# Side-chain swaps in a minibinder against a mobile element protein

The target was a mobile element protein from Methanosarcinales, or possibly one domain of it.

Target sequence: MLNLIEYMESQIKEVETRILAAWETLKDKHYLQTIPRISDLMAAMIWAELGDVENFQHPDQIVAFAGYDPKVKKSGNKEVISGPNKRGSRLLRWVLGRAVVQAKMHNPVIKQYFMKKISEGKHYNTALCAAAKKMIRIIWSVEKNKKPFQVPT

Starting binder sequence: KKKKKKKKKRKKIKEAKELMNEIADEVNAVLENIDENGGDDDKAKKLKSKIEEYFFKLYPKFKIYIRLLAFL

Here is the predicted structure of the unmutated complex.
């Protein structure tokens, strides 16, 4: 058990070095890392979970894939969606959640949107979820349009 | 030299996939063992949480690495 944790820690450090080296060759074709509070490593992680945004027809499909919009779903199609992507979908939600915690304080667009939800009386976790959905739409926009993130004036 | 370089890259991808599967299997086995032996006490909860934390740091990085190797 202790050996497993130590071994995983060693492998994490080794693979992070290799990922960042490889990401340097790819990041000029991507715009995720231009979003405030998305690091190069986080951008690589999001890309690995999503792949090419062209594989999705609408950003709402990414929202559903990450598990932020599972309201009235009867789960009739869960086998098609959840079978091959169970860990991937949960991991994308985790990555986005960590990014949103920082972005709600320091990203102008996400902060404004989060604060709007709070002022409307939304519970904290509901406002976080809304902010995560907003961040997904920003990710879609920068990658689909091949443009760096720009703060609205 | 080209063929040797491609074979070396394929070997790296295979090795990374096998290692990740091996770690995932061991993580699942350890988590199940913790659950069987009293998974609700504080020590067991902290240990499970730490194992899960390291695995979720590691798994996506292997996936990224494999994808980057295949792309390059």
């Amino acid at each position: 058990m202790l050996n497993l944790i130590e071994y995983m820690e060693s492998q994490i450090k080794e693979v992070e070095t290799r990922i960042l080296a490889a990401w340097e060759t790819l990041k000029d074709k991507h715009y995720l890392q231009t979003i405030p509070r998305i690091s190069d490593l986080m951008a690589a992680m999001i890309w690995a979970e999503l792949g090419d945004v062209e594989n999705f027809q609408h950003p709402d499909q990414i929202v559903a894939f990450a598990g932020y919009d599972p309201k009235v779903k009867k789960s009739g199609n869960k086998e098609v969606i959840s079978g091959p992507n169970k860990r991937g979908s949960r991991l994308l939600r985790w990555v986005l959640g960590r990014a949103v915690v920082q972005a709600k304080m320091h990203n102008p667009v996400i902060k404004q949107y989060f604060m709007k939800k709070i002022s409307e009386g939304k519970h904290y976790n509901t406002a976080l979820c809304a902010a995560a959905k907003k961040m997904i739409r920003i990710i879609w926009s920068v990658e689909k349009n091949k443009k760096p993130f720009q703060v609205p004036t | 030299k080209k063929k040797k370089k491609k074979k070396k890259k394929r070997k790296k991808i295979k090795e990374a996939k096998e290692l990740m599967n091996e770690i995932a299997d061991e993580v699942n086995a350890v988590l199940e063992n913790i659950d069987e032996n009293g998974g609700d006490d504080d020590k067991a909860k902290k240990l499970k949480s730490k194992i899960e934390e390291y695995f979720f740091k590691l798994y996506p990085k292997f996936k990224i690495y494999i994808r980057l190797l295949a792309f390059l």

All structures and binding outcomes described here were computed, not measured.

## Round 1

Swapping leucine 58 to arginine, in the binder's second helix, reduced predicted binding. Leu58 had rested against target Met8, Gln11 and Ile12, whereas the variant could not be placed reliably. This largely nonpolar patch probably accommodated a charge poorly. The starting design remained the parent, the best design so far.

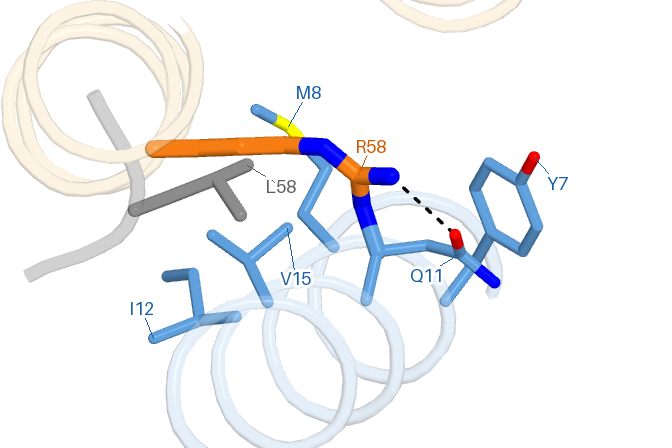
Leucine 58 to arginine near target Met8, Gln11 and Ile12, with the old side chain gray, the new one orange and target residues blue. Only one of the repeated predictions is pictured each time, with dashes for its possible hydrogen bonds; some don't hold up in repeat predictions, and the text doesn't count them.

## Round 2

Changing valine 27 to tryptophan, in the first helix, was computed to be unfavorable. The compact valine had fitted against target Leu4 and Met8, and the bulky indole may have lacked room there. No dependable binding arrangement emerged, and the swap was dropped.

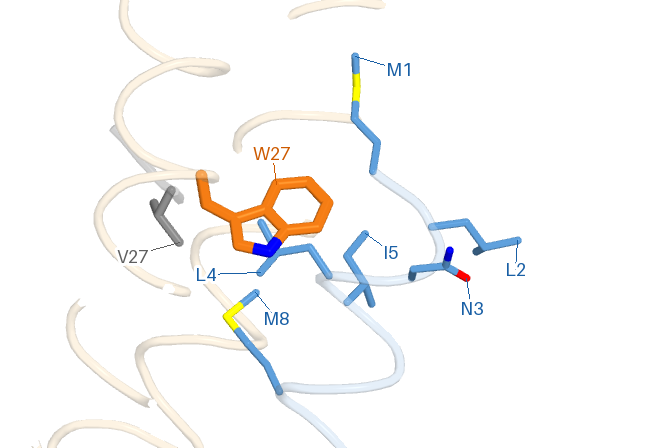
Valine 27 to tryptophan, overlaid on the parent's pose, near target Leu4 and Met8.

## Round 3

With isoleucine 23 changed to glutamine, the binder was less likely to bind, by the model. Ile23, in the first helix, had covered target Tyr7 and Met8, surfaces that a polar amide presumably suited less well. The variant's placement was uncertain, and the parent was kept.

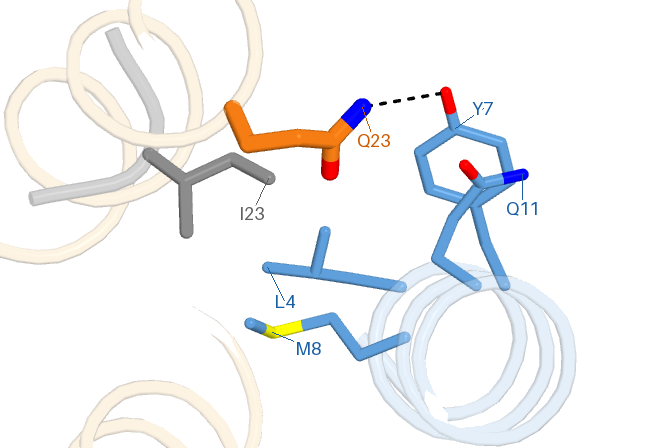
Isoleucine 23 to glutamine near target Tyr7 and Met8.

## Round 4

Swapping glutamate 15 to arginine, in the first helix, improved predicted binding. Neither side chain touched the target consistently, although binder Pro60 gained contact with target Trp94. The contacts did not explain the benefit of this charge reversal. The variant became the parent.

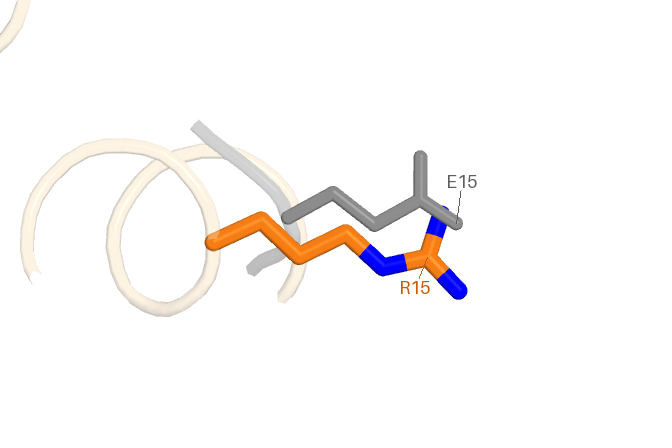
Glutamate 15 to arginine, with no target residue close enough to be drawn.

## Round 5

Changing isoleucine 64 to leucine and tyrosine 65 to phenylalanine, both in the second helix, greatly reduced predicted binding. Ile64 had contacted target Ile19, Met45 and Glu49, while Tyr65 had lain against target Val15 and Arg18. The variant had no trustworthy pose. Altered branching, the missing hydroxyl or both could have been responsible, and neither swap was kept.

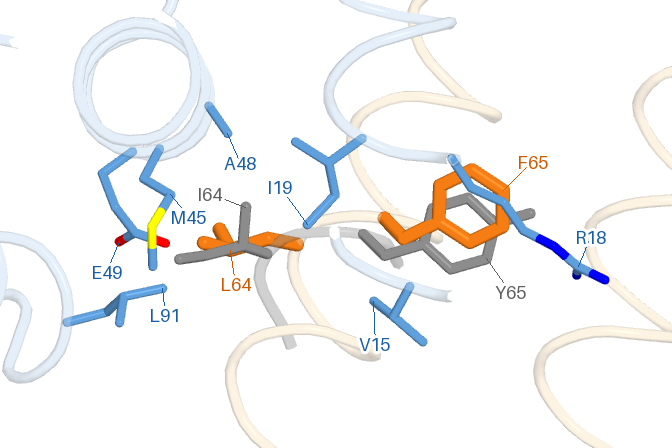
Isoleucine 64 to leucine and tyrosine 65 to phenylalanine near target Val15, Arg18, Ile19 and Met45.

## Round 6

The swap of lysine 57 to histidine, in the second helix, was computed to be favorable. Lysine had touched target Ile12; histidine instead met target Trp94, perhaps benefiting from contact between rings. Binder Pro60 lost its Trp94 contact, and binder Arg67 exchanged its packing and salt bridge with target Glu49 for a hydrogen bond to the target Ala48 backbone. His57 was carried forward.

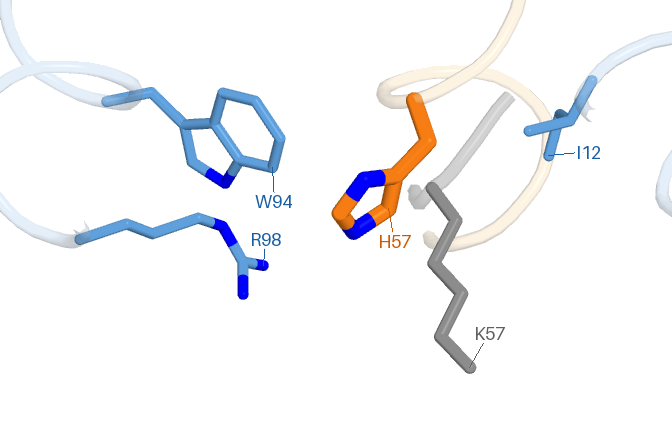
Lysine 57 to histidine near target Ile12, Trp94 and Arg98.

## Round 7

Changing proline 60 to phenylalanine and lysine 61 to leucine, in the second helix, made the design more likely to bind, by the model. Phe60 kept proline's contact with target Leu91 and added Trp94. Leu61 gave up lysine's salt bridge to target Glu16 and its Met45 contact, but packed against Ile12, Val15, Glu16 and Ile19. Binder His57 also reached target Ile12, and binder Tyr65 shifted from target Val15 to Ile19. Better nonpolar packing or a more regular helix without proline may have helped. Both swaps were retained, their contributions unresolved.

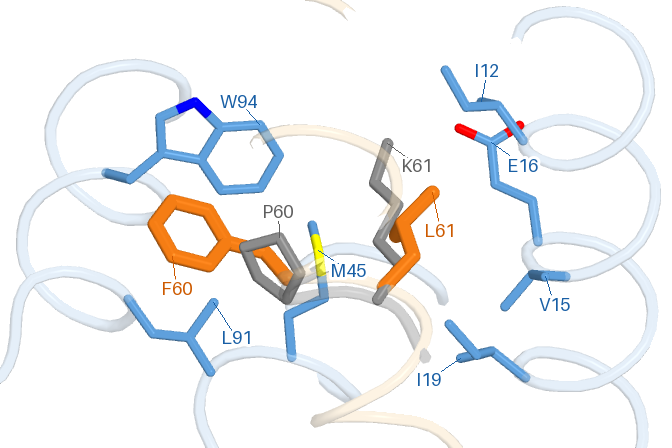
Proline 60 to phenylalanine and lysine 61 to leucine near target Ile12, Val15, Glu16, Leu91 and Trp94.

## Round 8

Predicted binding was essentially unchanged by swapping tyrosine 54 to asparagine in the second helix. Tyrosine had packed against target Ile5, Met8 and Glu9 and hydrogen-bonded to Glu9; the shorter asparagine reached only Met8. The lost interactions apparently contributed little, but the parent stayed in place.

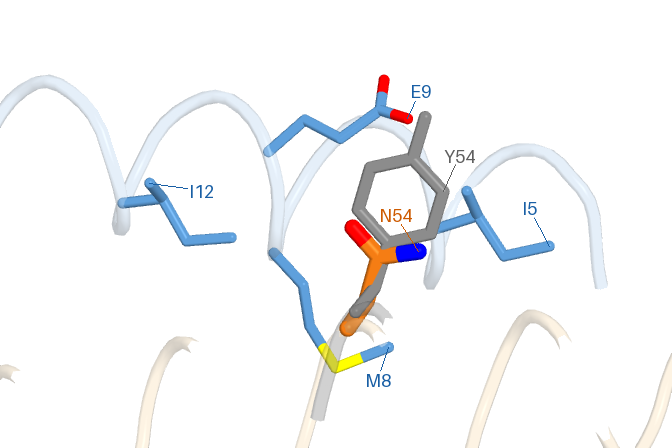
Tyrosine 54 to asparagine near target Ile5, Met8 and Glu9.

## Round 9

Changing valine 30 to isoleucine and leucine 58 to valine was computed to be unfavorable. In the first helix, Ile30 preserved the contacts with target Met1 and Leu4. In the second, Val58 retained target Met8 and Ile12 but lost Gln11. Valine's shorter reach or weaker helix preference could have mattered, as could crowding by isoleucine. Both swaps were discarded.

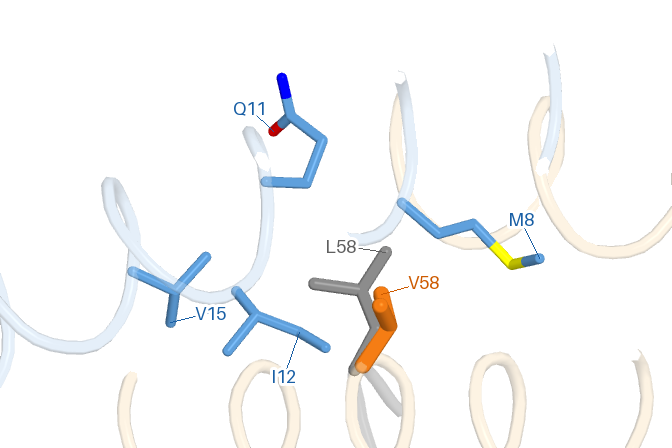
Leucine 58 to valine near target Met8, Gln11 and Ile12.

## Round 10

Swapping phenylalanine 60 to glutamine left predicted binding about the same. Glutamine still lay against target Leu91 and Trp94, and binder Phe55 gained contact with target Met8. An aromatic ring therefore seemed unnecessary at this second-helix position. The parent kept Phe60.

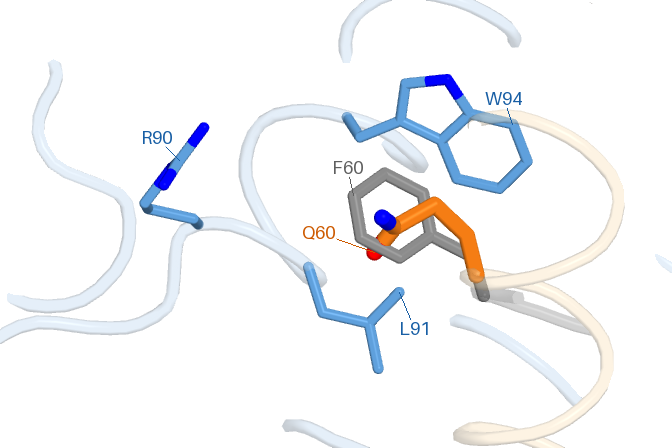
Phenylalanine 60 to glutamine near target Leu91 and Trp94.

## Round 11

Changing leucine 19 to serine and arginine 67 to asparagine was computed to be neutral. Binder Leu19, in the first helix, had only grazed target Tyr7 and Gln11, and serine made no lasting contact. In the second helix, Asn67 stayed against target Ala48 and replaced the parent's salt bridge to target Glu49 with a hydrogen bond, which may have sufficed. Neither swap was adopted.

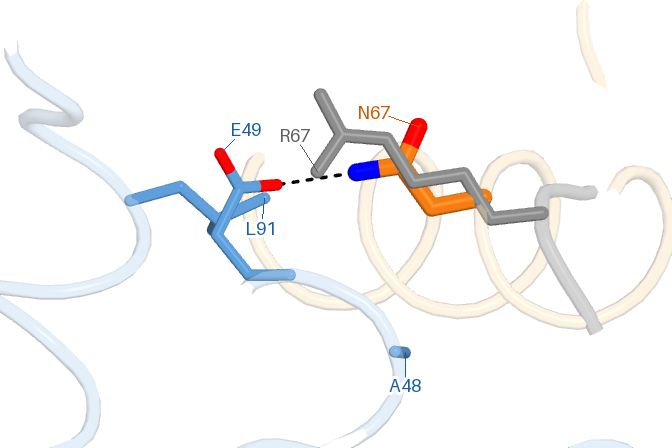
Arginine 67 to asparagine near target Ala48 and Glu49.

## Round 12

After swaps of leucine 47 to asparagine and phenylalanine 71 to alanine, both in the second helix, the design was about as likely to bind, by the model. Asn47 maintained contact with target Met1, which binder Ile51 now also touched, and Ala71 still met target Trp47. Large hydrophobic side chains seemed dispensable at these outlying positions. The parent was retained.

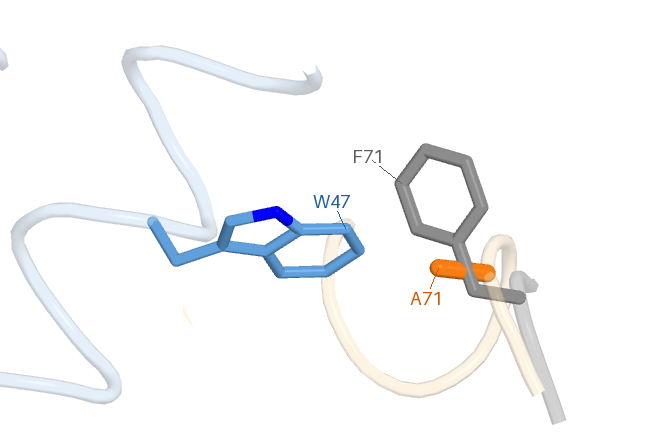
Phenylalanine 71 to alanine near target Trp47.

## Round 13

Swapping isoleucine 64 to tyrosine made little difference to predicted binding. Tyrosine kept the contacts with target Met45, Ala48 and Leu91, lost Ile19, added Trp94 and Val95, and hydrogen-bonded to the Leu91 backbone. Binder Lys63 also reached Leu91. The site evidently had room for a ring, though the gains may only have offset the loss. Ile64 remained.

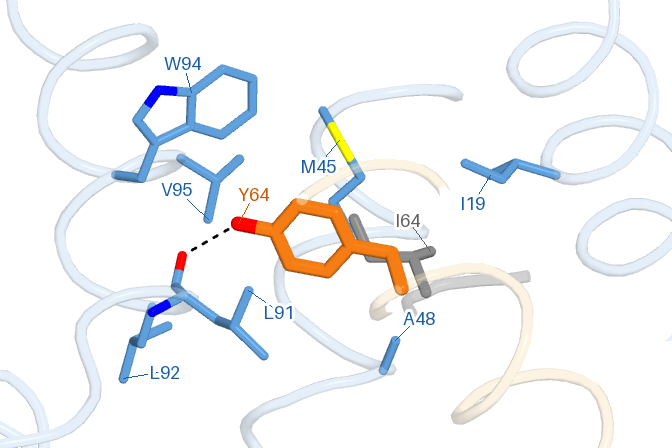
Isoleucine 64 to tyrosine near target Ile19, Met45, Leu91, Trp94 and Val95.

## Round 14

The change of tyrosine 54 to lysine was computed to be roughly neutral. Lysine lost target Ile5, kept Met8 and Glu9, and formed a salt bridge to Glu9 in place of the hydrogen bond. As with asparagine, the result suggested a tolerant position. The swap was not carried forward.

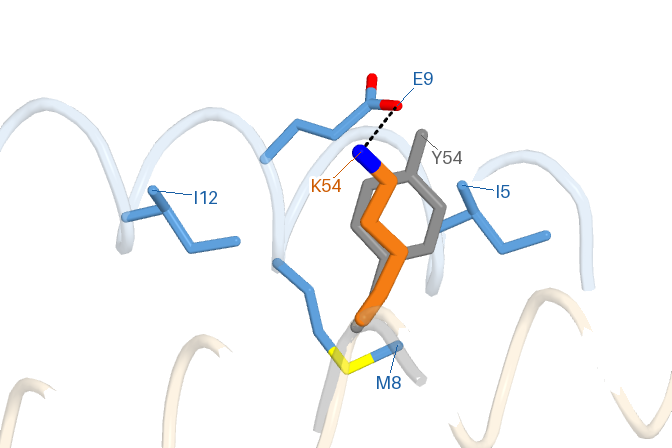
Tyrosine 54 to lysine near target Ile5, Met8 and Glu9.

## Round 15

With valine 30 changed to serine and isoleucine 64 to glutamate, the design was far less likely to bind, by the model. Ser30 only brushed target Met1 and Leu4, and binder Glu26 lost its Leu4 contact. Glu64 kept target Met45 but lost Ile19, Ala48 and Leu91, and sat close to the like-charged target Glu49. Lost nonpolar packing and charge repulsion were both plausible causes. The pair was rejected.

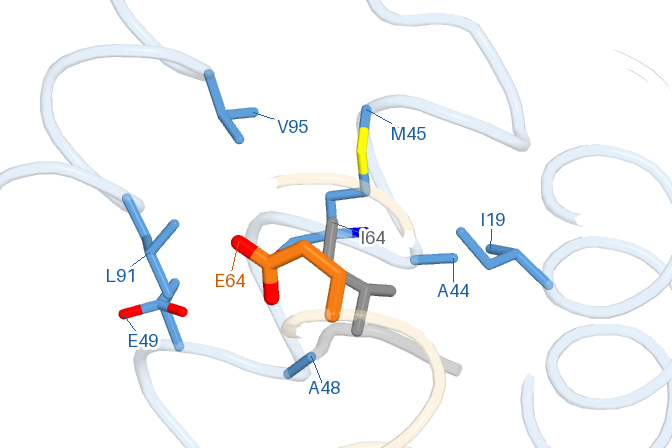
Isoleucine 64 to glutamate near target Met45, Ala48, Glu49 and Leu91.

## Round 16

Changing phenylalanine 56 to arginine and phenylalanine 71 to arginine, in the second helix, improved predicted binding. Position 56 had no consistent target contact before or after. Arg71 kept phenylalanine's contact with target Trp47, added Ala48 and Gly51, and hydrogen-bonded to the backbone of Ala48 and Glu49. Arginine may have suited the free carbonyls at this target helix end, although neither swap was tested alone. Elsewhere, binder Phe55 gained target Met8, binder Leu61 lost target Ile19, and binder Ile64 lost target Ala48. Both swaps were kept.

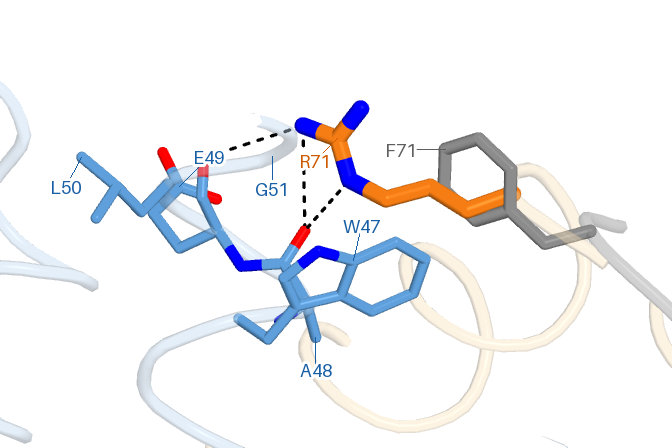
Phenylalanine 71 to arginine near target Trp47, Ala48, Glu49 and Gly51.

## Final design and target preferences

The best design came from round 16 and carried Arg15, Arg56, His57, Phe60, Leu61 and Arg71. Its interface was modelled with confidence, and predicted binding was greatly improved over the start.

Final binder sequence: KKKKKKKKKRKKIKRAKELMNEIADEVNAVLENIDENGGDDDKAKKLKSKIEEYFRHLYFLFKIYIRLLARL

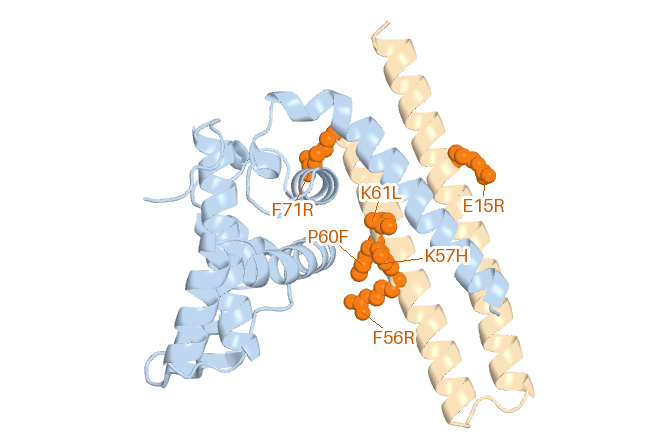
The final complex, with the target pale blue, the binder pale orange and side chains that differ from the start as orange spheres.

The predictions favored nonpolar side chains of moderate size along the target's first helix. Binder Ile23, Val27, Val30 and Leu58 covered the stretch from target Met1 to Ile12, and Leu61 continued toward Val15. Binder Ile64, Tyr65 and the untested Leu68 converged on target Ile19, with Ile64 also reaching Met45 and Leu91. Tyrosine was tolerated at binder position 64.

Around this core, the predictions favored histidine at binder position 57, beside target Trp94, and a design with Arg71 bonded to the target Ala48 and Glu49 backbone. Binder positions 19, 47, 54, 60 and 67 accepted polar replacements, and salt bridges to target Glu9, Glu16 and Glu49 appeared optional.

The predictions argued against arginine at binder position 58, tryptophan at 27 and glutamine at 23. On evidence from paired swaps only, they also discouraged shortening Leu58, altering Val30, or placing glutamate at 64 beside target Glu49. Even the conservative pairing of Leu64 with Phe65 was computed to be strongly unfavorable.